Scientist: The binder covers a patch where greasy helix side chains meet a strand and nearby loops, with charged residues around the rim. That surface belongs to PTS sugar transporter subunit IIA from a Deltaproteobacteria bacterium.

The target sequence is: MKITDFLTPDRVIADLSGKEKTAVLDEMARQLASSDLILEPAACLRVLQEREKISTTAIGEGVAIPHGKLPNVQRVSGLFARSLKGVDFASLDGEPTYLFFLLIAPQDAAADHLKALARISRLLKDPALRDRLMAAKTRQEIYDIIATEDQKF

The starting binder, a 72-residue minibinder, is: QLSEEELAELAEIVIERALKVAYELYDKGDDEYAQKLIDIVFHVEFKAHGNVRALKKFLSIISSIQKKLENQ

In silico complex, binder last:
């Protein structure tokens, strides 16, 4: 599974407008749903918030991987977002979160969901890649950086 | 002490086992325990890299959860 299997350029947000956790999740859910008629923004937001209640998806080093499952979804859908100013995502390392990879998966596609999460985390572990993503100028440049690194696995 | 290559191999083993058990937990509908195993994958990728003691502890946790599944 490649990240480009579930991420397209129209699912990249170059700079999030939201200033706190709920606003950022809502902004990402709305953008993801705008590209897929099956996805309803409120349903996406609800499952993302339910996942965050278990434990924060802010894994540290400025990265979060918000994720959830929906019963009406047929395939894994992803969205990448950057916040230039950073958002308090209750990260365990106490630092702001700048890079977000959001994932919505089918209720009954556990293997694809897990493969996508593992691949996203392997991509974003590289601090040099994170620095390039922060330095990018446009959503297309962000996508191209991700797509190029995705080919190296 | 393990070499950098041996530590990377151990980290990959931990990740692979965590994903396998998480899949089994999702298949049985135990999403909360499956999420805990996903959290282990994230920690190994981001924080436990190069730490043998943490990797061994994660293997122990994964094994304990897997045995619980097999005994149900």
């Amino acid at each position: 599974m490649k990240i480009t299997d579930f991420l397209t350029p129209d699912r990249v947000i170059a700079d999030l407008s939201g200033k706190e956790k709920t606003a950022v999740l809502d902004e990402m859910a709305r953008q993801l749903a705008s590209s897929d008629l099956i996805l309803e923004p409120a349903a996406c937001l609800r499952v993302l918030q339910e996942r965050e209640k278990i434990s924060t998806t802010a894994i540290g080093e400025g990265v979060a991987i918000p994720h959830g499952k929906l019963p009406n979804v047929q395939r894994v859908s992803g969205l990448f977002a950057r916040s230039l100013k950073g958002v308090d995502f209750a990260s365990l390392d106490g630092e702001p979160t700048y890079l977000f990879f959001l994932l919505i998966a089918p209720q009954d596609a556990a293997a694809d969901h897990l493969k996508a999460l593992a691949r996203i985390s392997r991509l974003l572990k590289d601090p040099a890649l994170r620095d390039r993503l922060m330095a990018a100028k446009t959503r297309q440049e962000i996508y191209d950086i991700i797509a190029t690194e995705d080919q190296k696995f | 002490q393990l070499s950098e290559e041996e530590l990377a191999e151990l980290a990959e083993i931990v990740i692979e086992r965590a994903l396998k058990v998480a899949y089994e937990l999702y298949d049985k509908g135990d999403d909360e325990y499956a999420q805990k195993l996903i959290d282990i994958v994230f920690h190994v990728e981001f924080k436990a890299h190069g730490n043998v003691r943490a990797l061994k502890k994660f293997l122990s946790i994964i094994s304990s959860i897997q045995k619980k599944l097999e005994n149900q």

Colleague: Its first two helices make the contacts. All structures and binding effects here are computed, not measured. Each round is compared with the baseline, the best design up to that point.

Scientist: The first round is E45K. The binder's E45, on helix 2, rests against the target's R122 and forms salt bridges with R122 and K125. Would you keep it or drop it?

Colleague: Drop it; predicted binding suffers. The variant has no reliable placement on the target. Lysine probably turns attraction to two positive neighbours into repulsion.

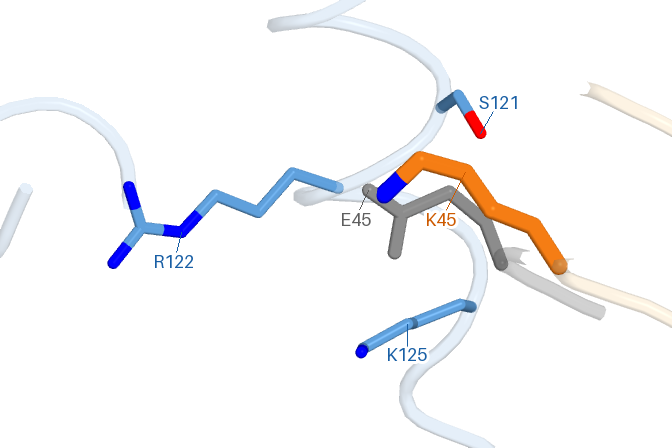
E45K near the target's S121, R122 and K125, with the old side chain gray, the new one orange and target residues blue. Only one of the repeated predictions is pictured each time, with dashes for its possible hydrogen bonds; a bond that most other predictions lack is treated as absent in the text.

Scientist: Next is Y26L+F46Y. On helix 1, Y26 touches the target's K69, A110, H113 and L114; on helix 2, F46 meets its I59, E61, V63, S121, L124 and K125. Upgrade or downgrade?

Colleague: A predicted downgrade, with the docking left uncertain. Leucine offers less surface than tyrosine, and the hydroxyl at 46 may crowd a snug site, but this pair can't separate those effects.

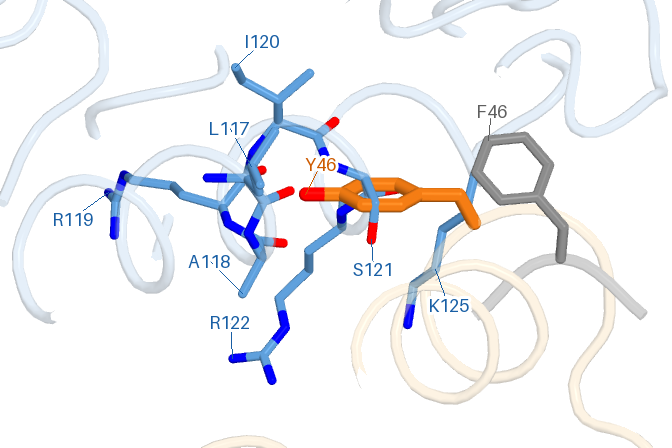
F46Y laid onto the earlier design's pose, with target residues L117 through R122 and K125.

Scientist: Does E45L, replacing the glutamate that pairs with the target's R122 and K125, reduce affinity?

Colleague: Yes, predicted affinity decreases, and no dependable pose emerges. Leucine brings no positive charge, so simply losing the salt bridges may be enough to hurt.

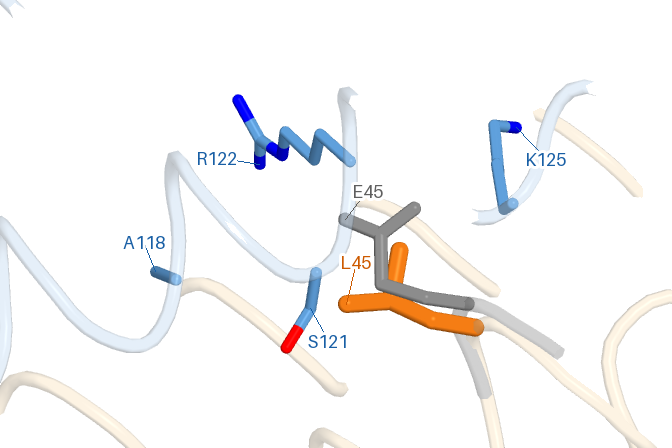
E45L beside the target's A118, S121, R122 and K125.

Scientist: The binder's D31, on helix 2, has a salt bridge to the target's K69. Does D31Y enhance binding?

Colleague: No, it reduces predicted binding, and the binder's position becomes unclear. A neutral ring presumably can't stand in for that charge pair.

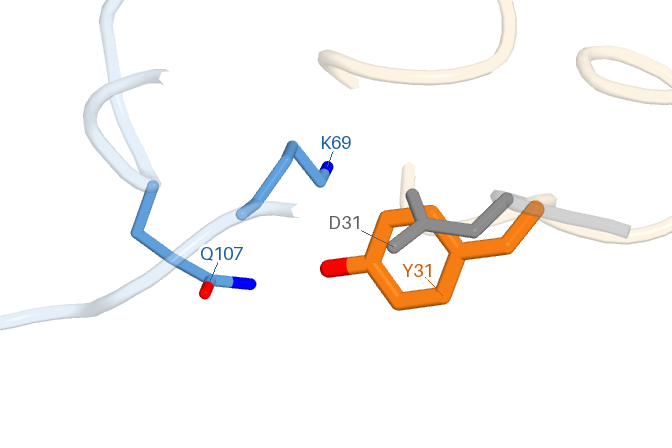
D31Y laid onto the earlier design's pose, near the target's K69 and Q107.

Scientist: Now V41H+F42V, both on helix 2. V41 only grazes the target's S121, while F42 nestles among its I59, I65, H67, L117 and S121. Keep or drop?

Colleague: Drop it; modelled binding suffers, with no convincing complex. Valine would probably leave much of the phenylalanine's pocket empty, though the histidine could share the blame.

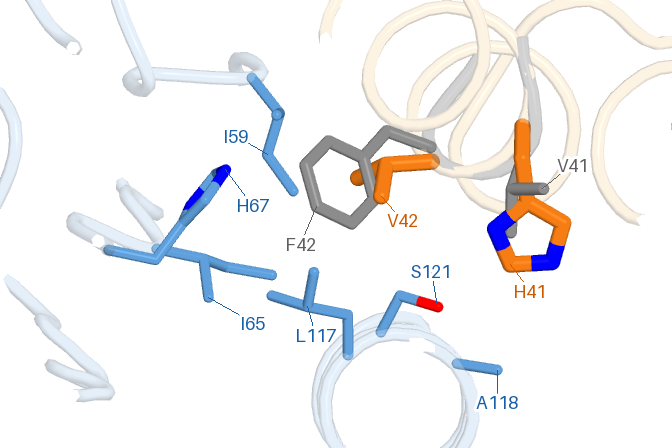
V41H+F42V with the target's I59, I65, H67, L117, A118 and S121.

Scientist: F42I+E45L replaces that same pocket ring, along with the glutamate facing the target's R122 and K125. Upgrade or downgrade?

Colleague: A computed downgrade, lacking a trustworthy pose. E45L was unfavorable alone, so this says little about isoleucine at 42.

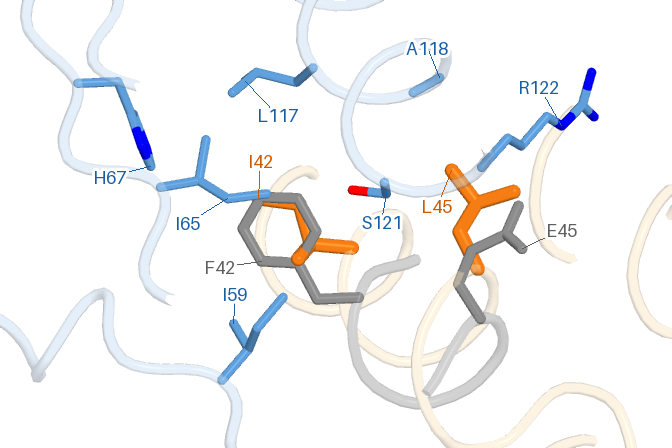
F42I+E45L with the target's I59, I65, H67, L117, A118, S121 and R122.

Scientist: The binder's A22, on helix 1, lies against the target's L114. Does A22W reduce affinity?

Colleague: Yes, affinity is predicted to fall, and the binding mode is unresolved. Where a methyl group already reaches the target, tryptophan probably has too little room.

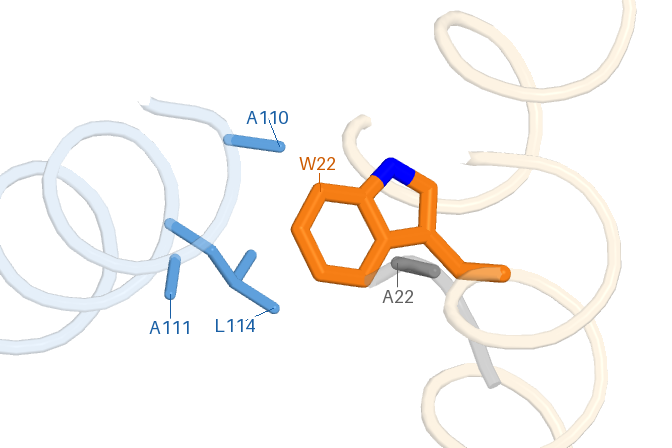
A22W near the target's A110, A111 and L114.

Scientist: What about F42L alone, at the ring surrounded by the target's I59, I65, H67, L117 and S121? Does it enhance binding?

Colleague: No, it reduces expected binding, and the variant can't be placed with confidence. Leucine is hydrophobic too, so the pocket seems to need phenylalanine's size and flat shape as well.

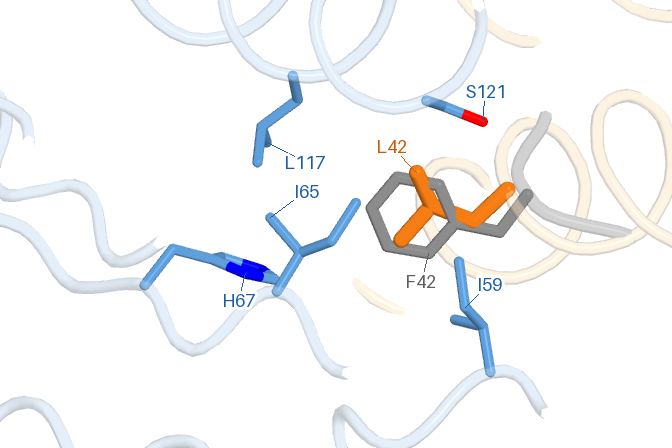
F42L among the target's I59, I65, H67, L117 and S121.

Scientist: Y26R+F46Q replaces the ring between the target's K69 and L114, and the ring against its I59, V63 and L124. Keep or drop?

Colleague: Drop it; predicted binding suffers, and the docking is doubtful. Arginine may repel K69, and glutamine may suit greasy neighbours poorly. Either or both could be responsible.

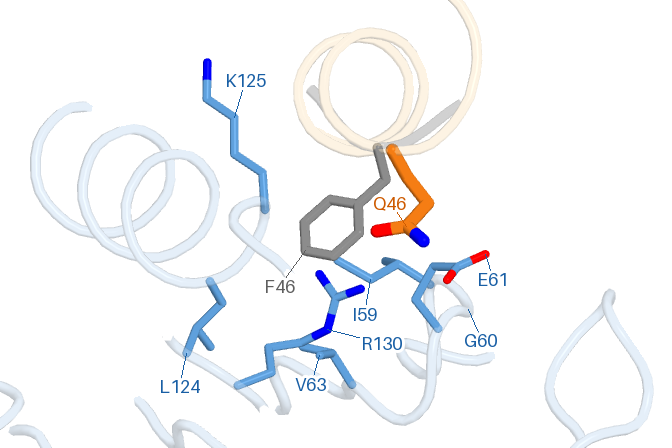
F46Q laid onto the earlier design's pose, with the target's I59, G60, E61, V63, L124, K125 and R130.

Scientist: E45S puts a small polar residue where glutamate pairs with the target's R122 and K125. Upgrade or downgrade?

Colleague: A modelled downgrade, with no settled pose. Positive, greasy and small polar replacements have all fared worse here, which suggests the negative charge is what matters.

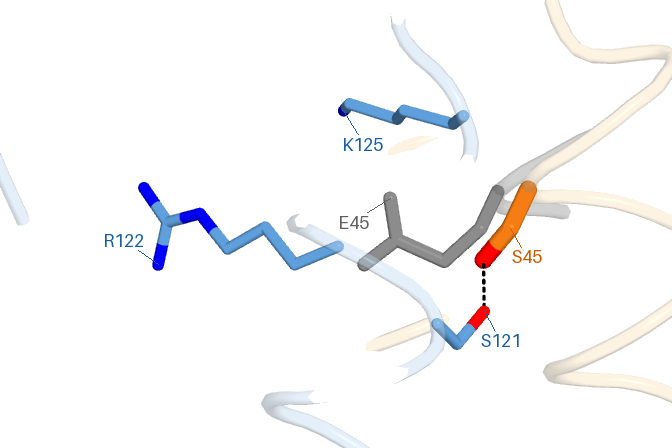
E45S beside the target's S121, R122 and K125.

Scientist: The binder's D39, on helix 2, forms a salt bridge with the target's R51 and a hydrogen bond with its S55. Does D39K reduce affinity?

Colleague: Yes, computed affinity decreases, and no reliable arrangement appears. Lysine would likely repel the arginine that aspartate attracts. The starting design is still the baseline.

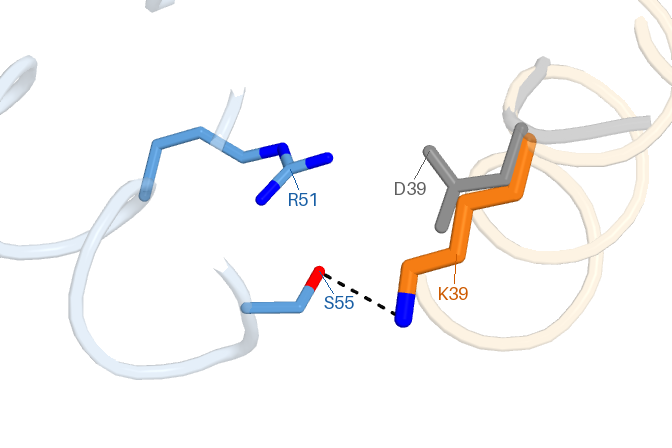
D39K facing the target's R51 and S55.

Scientist: The binder's H43, on helix 2, has no consistent contact with the target. Does H43Y enhance binding?

Colleague: Yes, it greatly enhances predicted binding and becomes the baseline. The tyrosine makes no lasting contact either, although the binder's E45 now also presses against the target's K125. The effect may be indirect; the contacts don't explain its size.

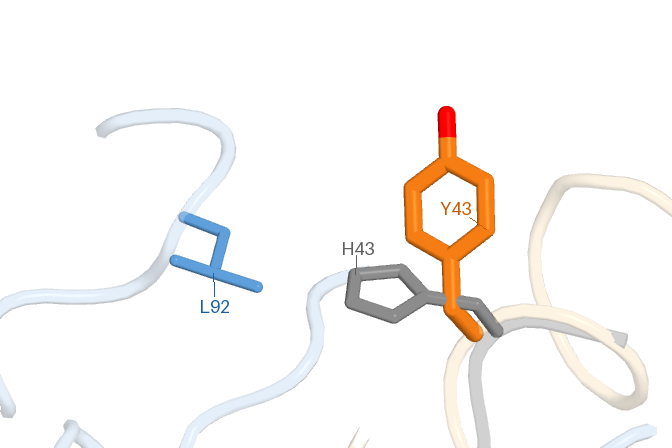
H43Y with the target's L92.

Scientist: On that baseline comes A48G. The binder's A48, on helix 2, makes no regular contact with the target. Keep or drop?

Colleague: Drop it; predicted binding suffers badly. Glycine adds no contact, while E45 loses its packing against the target's K125, and F46 its contact with the target's S121. Glycine's flexibility may loosen the stretch of helix that presents both.

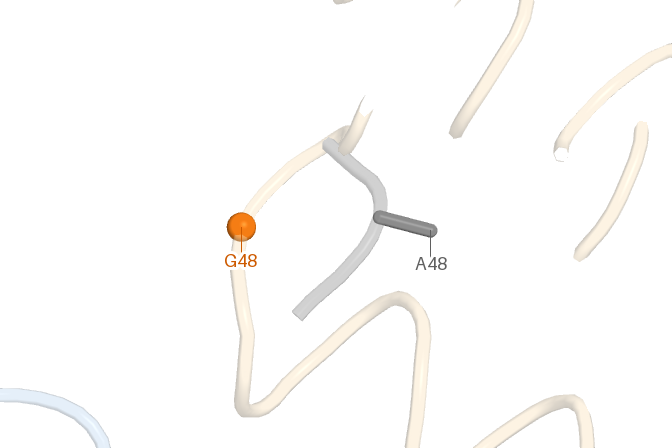
A48G with the old binder laid onto the new pose and no target residue close enough to draw.

Scientist: Next is L19Y+F42H. L19, on helix 1, touches the target's L114 and A118, and F42 fills the pocket lined by its I59, I65, H67, L117 and S121. Upgrade or downgrade?

Colleague: A large predicted downgrade. Y19 retains only A118, and H42 only I59. The binder's E12 also loses its salt bridge to the target's R122, and E45 its packing against S121 and R122. A smaller, polar ring at 42 is a plausible cause, but tyrosine at 19 may contribute.

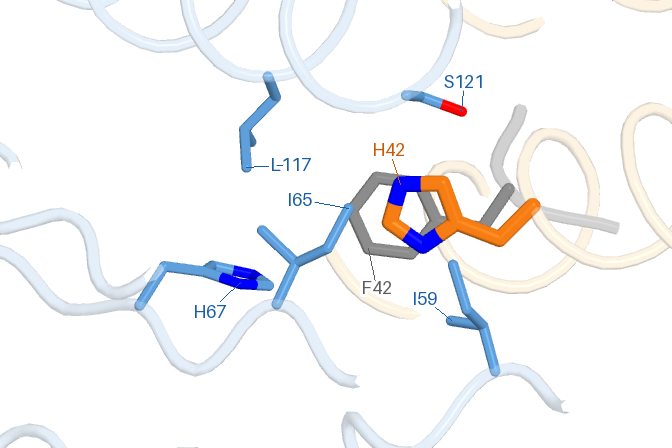
F42H with the target's I59, I65, H67, L117 and S121.

Scientist: The binder's Q35, on helix 2, lies against the target's R51 and hydrogen-bonds to both R51 and H67. Does Q35E reduce affinity?

Colleague: No, predicted affinity rises sharply, and Q35E joins H43Y in the baseline. Glutamate keeps the hydrogen bond to H67 and the packing against R51, forms a salt bridge with R51, and touches the target's I54. It likely succeeds by adding a complementary charge in nearly the same shape.

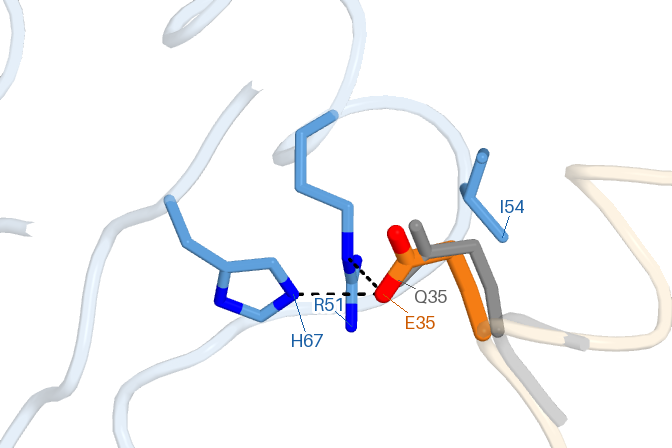
Q35E with the target's R51, I54 and H67.

Scientist: The binder's E24, on helix 1, has no persistent target contact. Does E24K enhance binding?

Colleague: No, modelled binding is about the same, so the baseline keeps E24. Lysine finds no partner on the target either, which probably explains why this charge reversal matters so little.

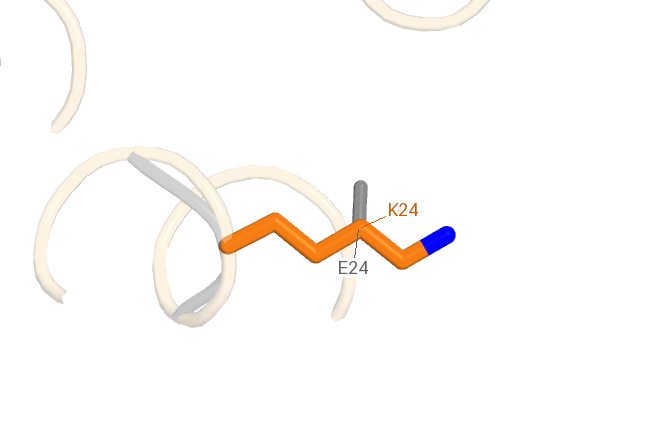
E24K, with no target residue close enough to draw.

Scientist: Now F46Y by itself. F46 sits against the target's I59, E61, V63, S121, L124 and K125. Keep or drop?

Colleague: Drop it; computed binding suffers greatly. Tyrosine retains I59, E61 and K125 but loses V63, S121 and L124. The binder's E45 also loses its packing against K125, and its K47 a salt bridge to E61. The hydroxyl probably keeps the ring from seating in the greasy part of the site.

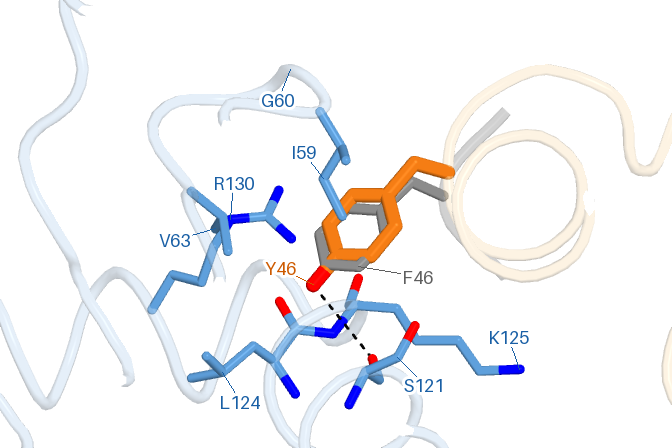
F46Y with the target's I59, G60, V63, S121, L124, K125 and R130.

Scientist: Then L25A+K47Y. L25, on helix 1, doesn't engage the target consistently, while K47, on helix 2, has salt bridges to the target's E61 and D93 in this baseline. Upgrade or downgrade?

Colleague: A predicted upgrade, and both replacements are carried forward. Y47 gives up the salt bridges but lies against the target's I59 and E61 and hydrogen-bonds to the I59 backbone. A25 stays out of contact, while the binder's Y26 gains a hydrogen bond to the target's H113. Fitting a ring against the loop may outweigh the lost charge pairs, but neither replacement is tested alone, so the credit can't be assigned.

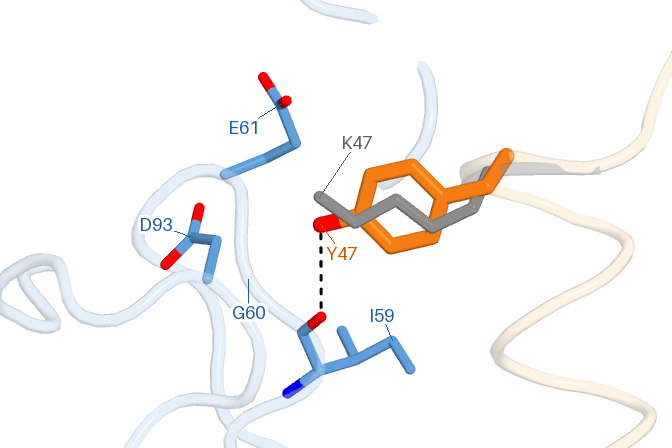
K47Y with the target's I59, G60, E61 and D93.

Scientist: Which design is best overall?

Colleague: The one carrying L25A+Q35E+H43Y+K47Y. It has a confidently modelled interface and is predicted to bind far better than the start.

Its sequence is: QLSEEELAELAEIVIERALKVAYEAYDKGDDEYAEKLIDIVFYVEFYAHGNVRALKKFLSIISSIQKKLENQ

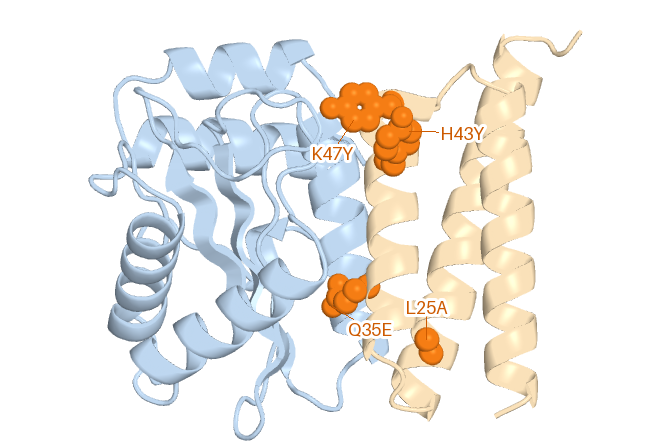
The final complex, with the target pale blue, the binder pale orange and side chains that differ from the start as orange spheres.

Scientist: So what does this target want from a binder?

Colleague: The predictions favor a hydrophobic centre with matched charges around it. Phenylalanine suits binder position 42, against the target's I59, I65 and L117, and position 46, against its I59, V63 and L124. The binder's L19, A22, Y23, Y26 and I38 surround the target's L114, with 22 apparently needing to stay small.

At the rim, they favor acidic binder residues opposite the target's basic ones: D31 for K69, E35 and D39 for R51, and E45 for R122 and K125. E12 also pairs with R122, though it is never varied. Tyrosine is favored at 43 for unclear reasons, and at 47, beside the target's I59 loop, in combination with A25.

They argue against removing or reversing the charge at 31, 39 or 45, shrinking the ring at 42, adding a hydroxyl at 46, putting bulk at 22, or placing glycine at 48, where the helix may need to stay firm.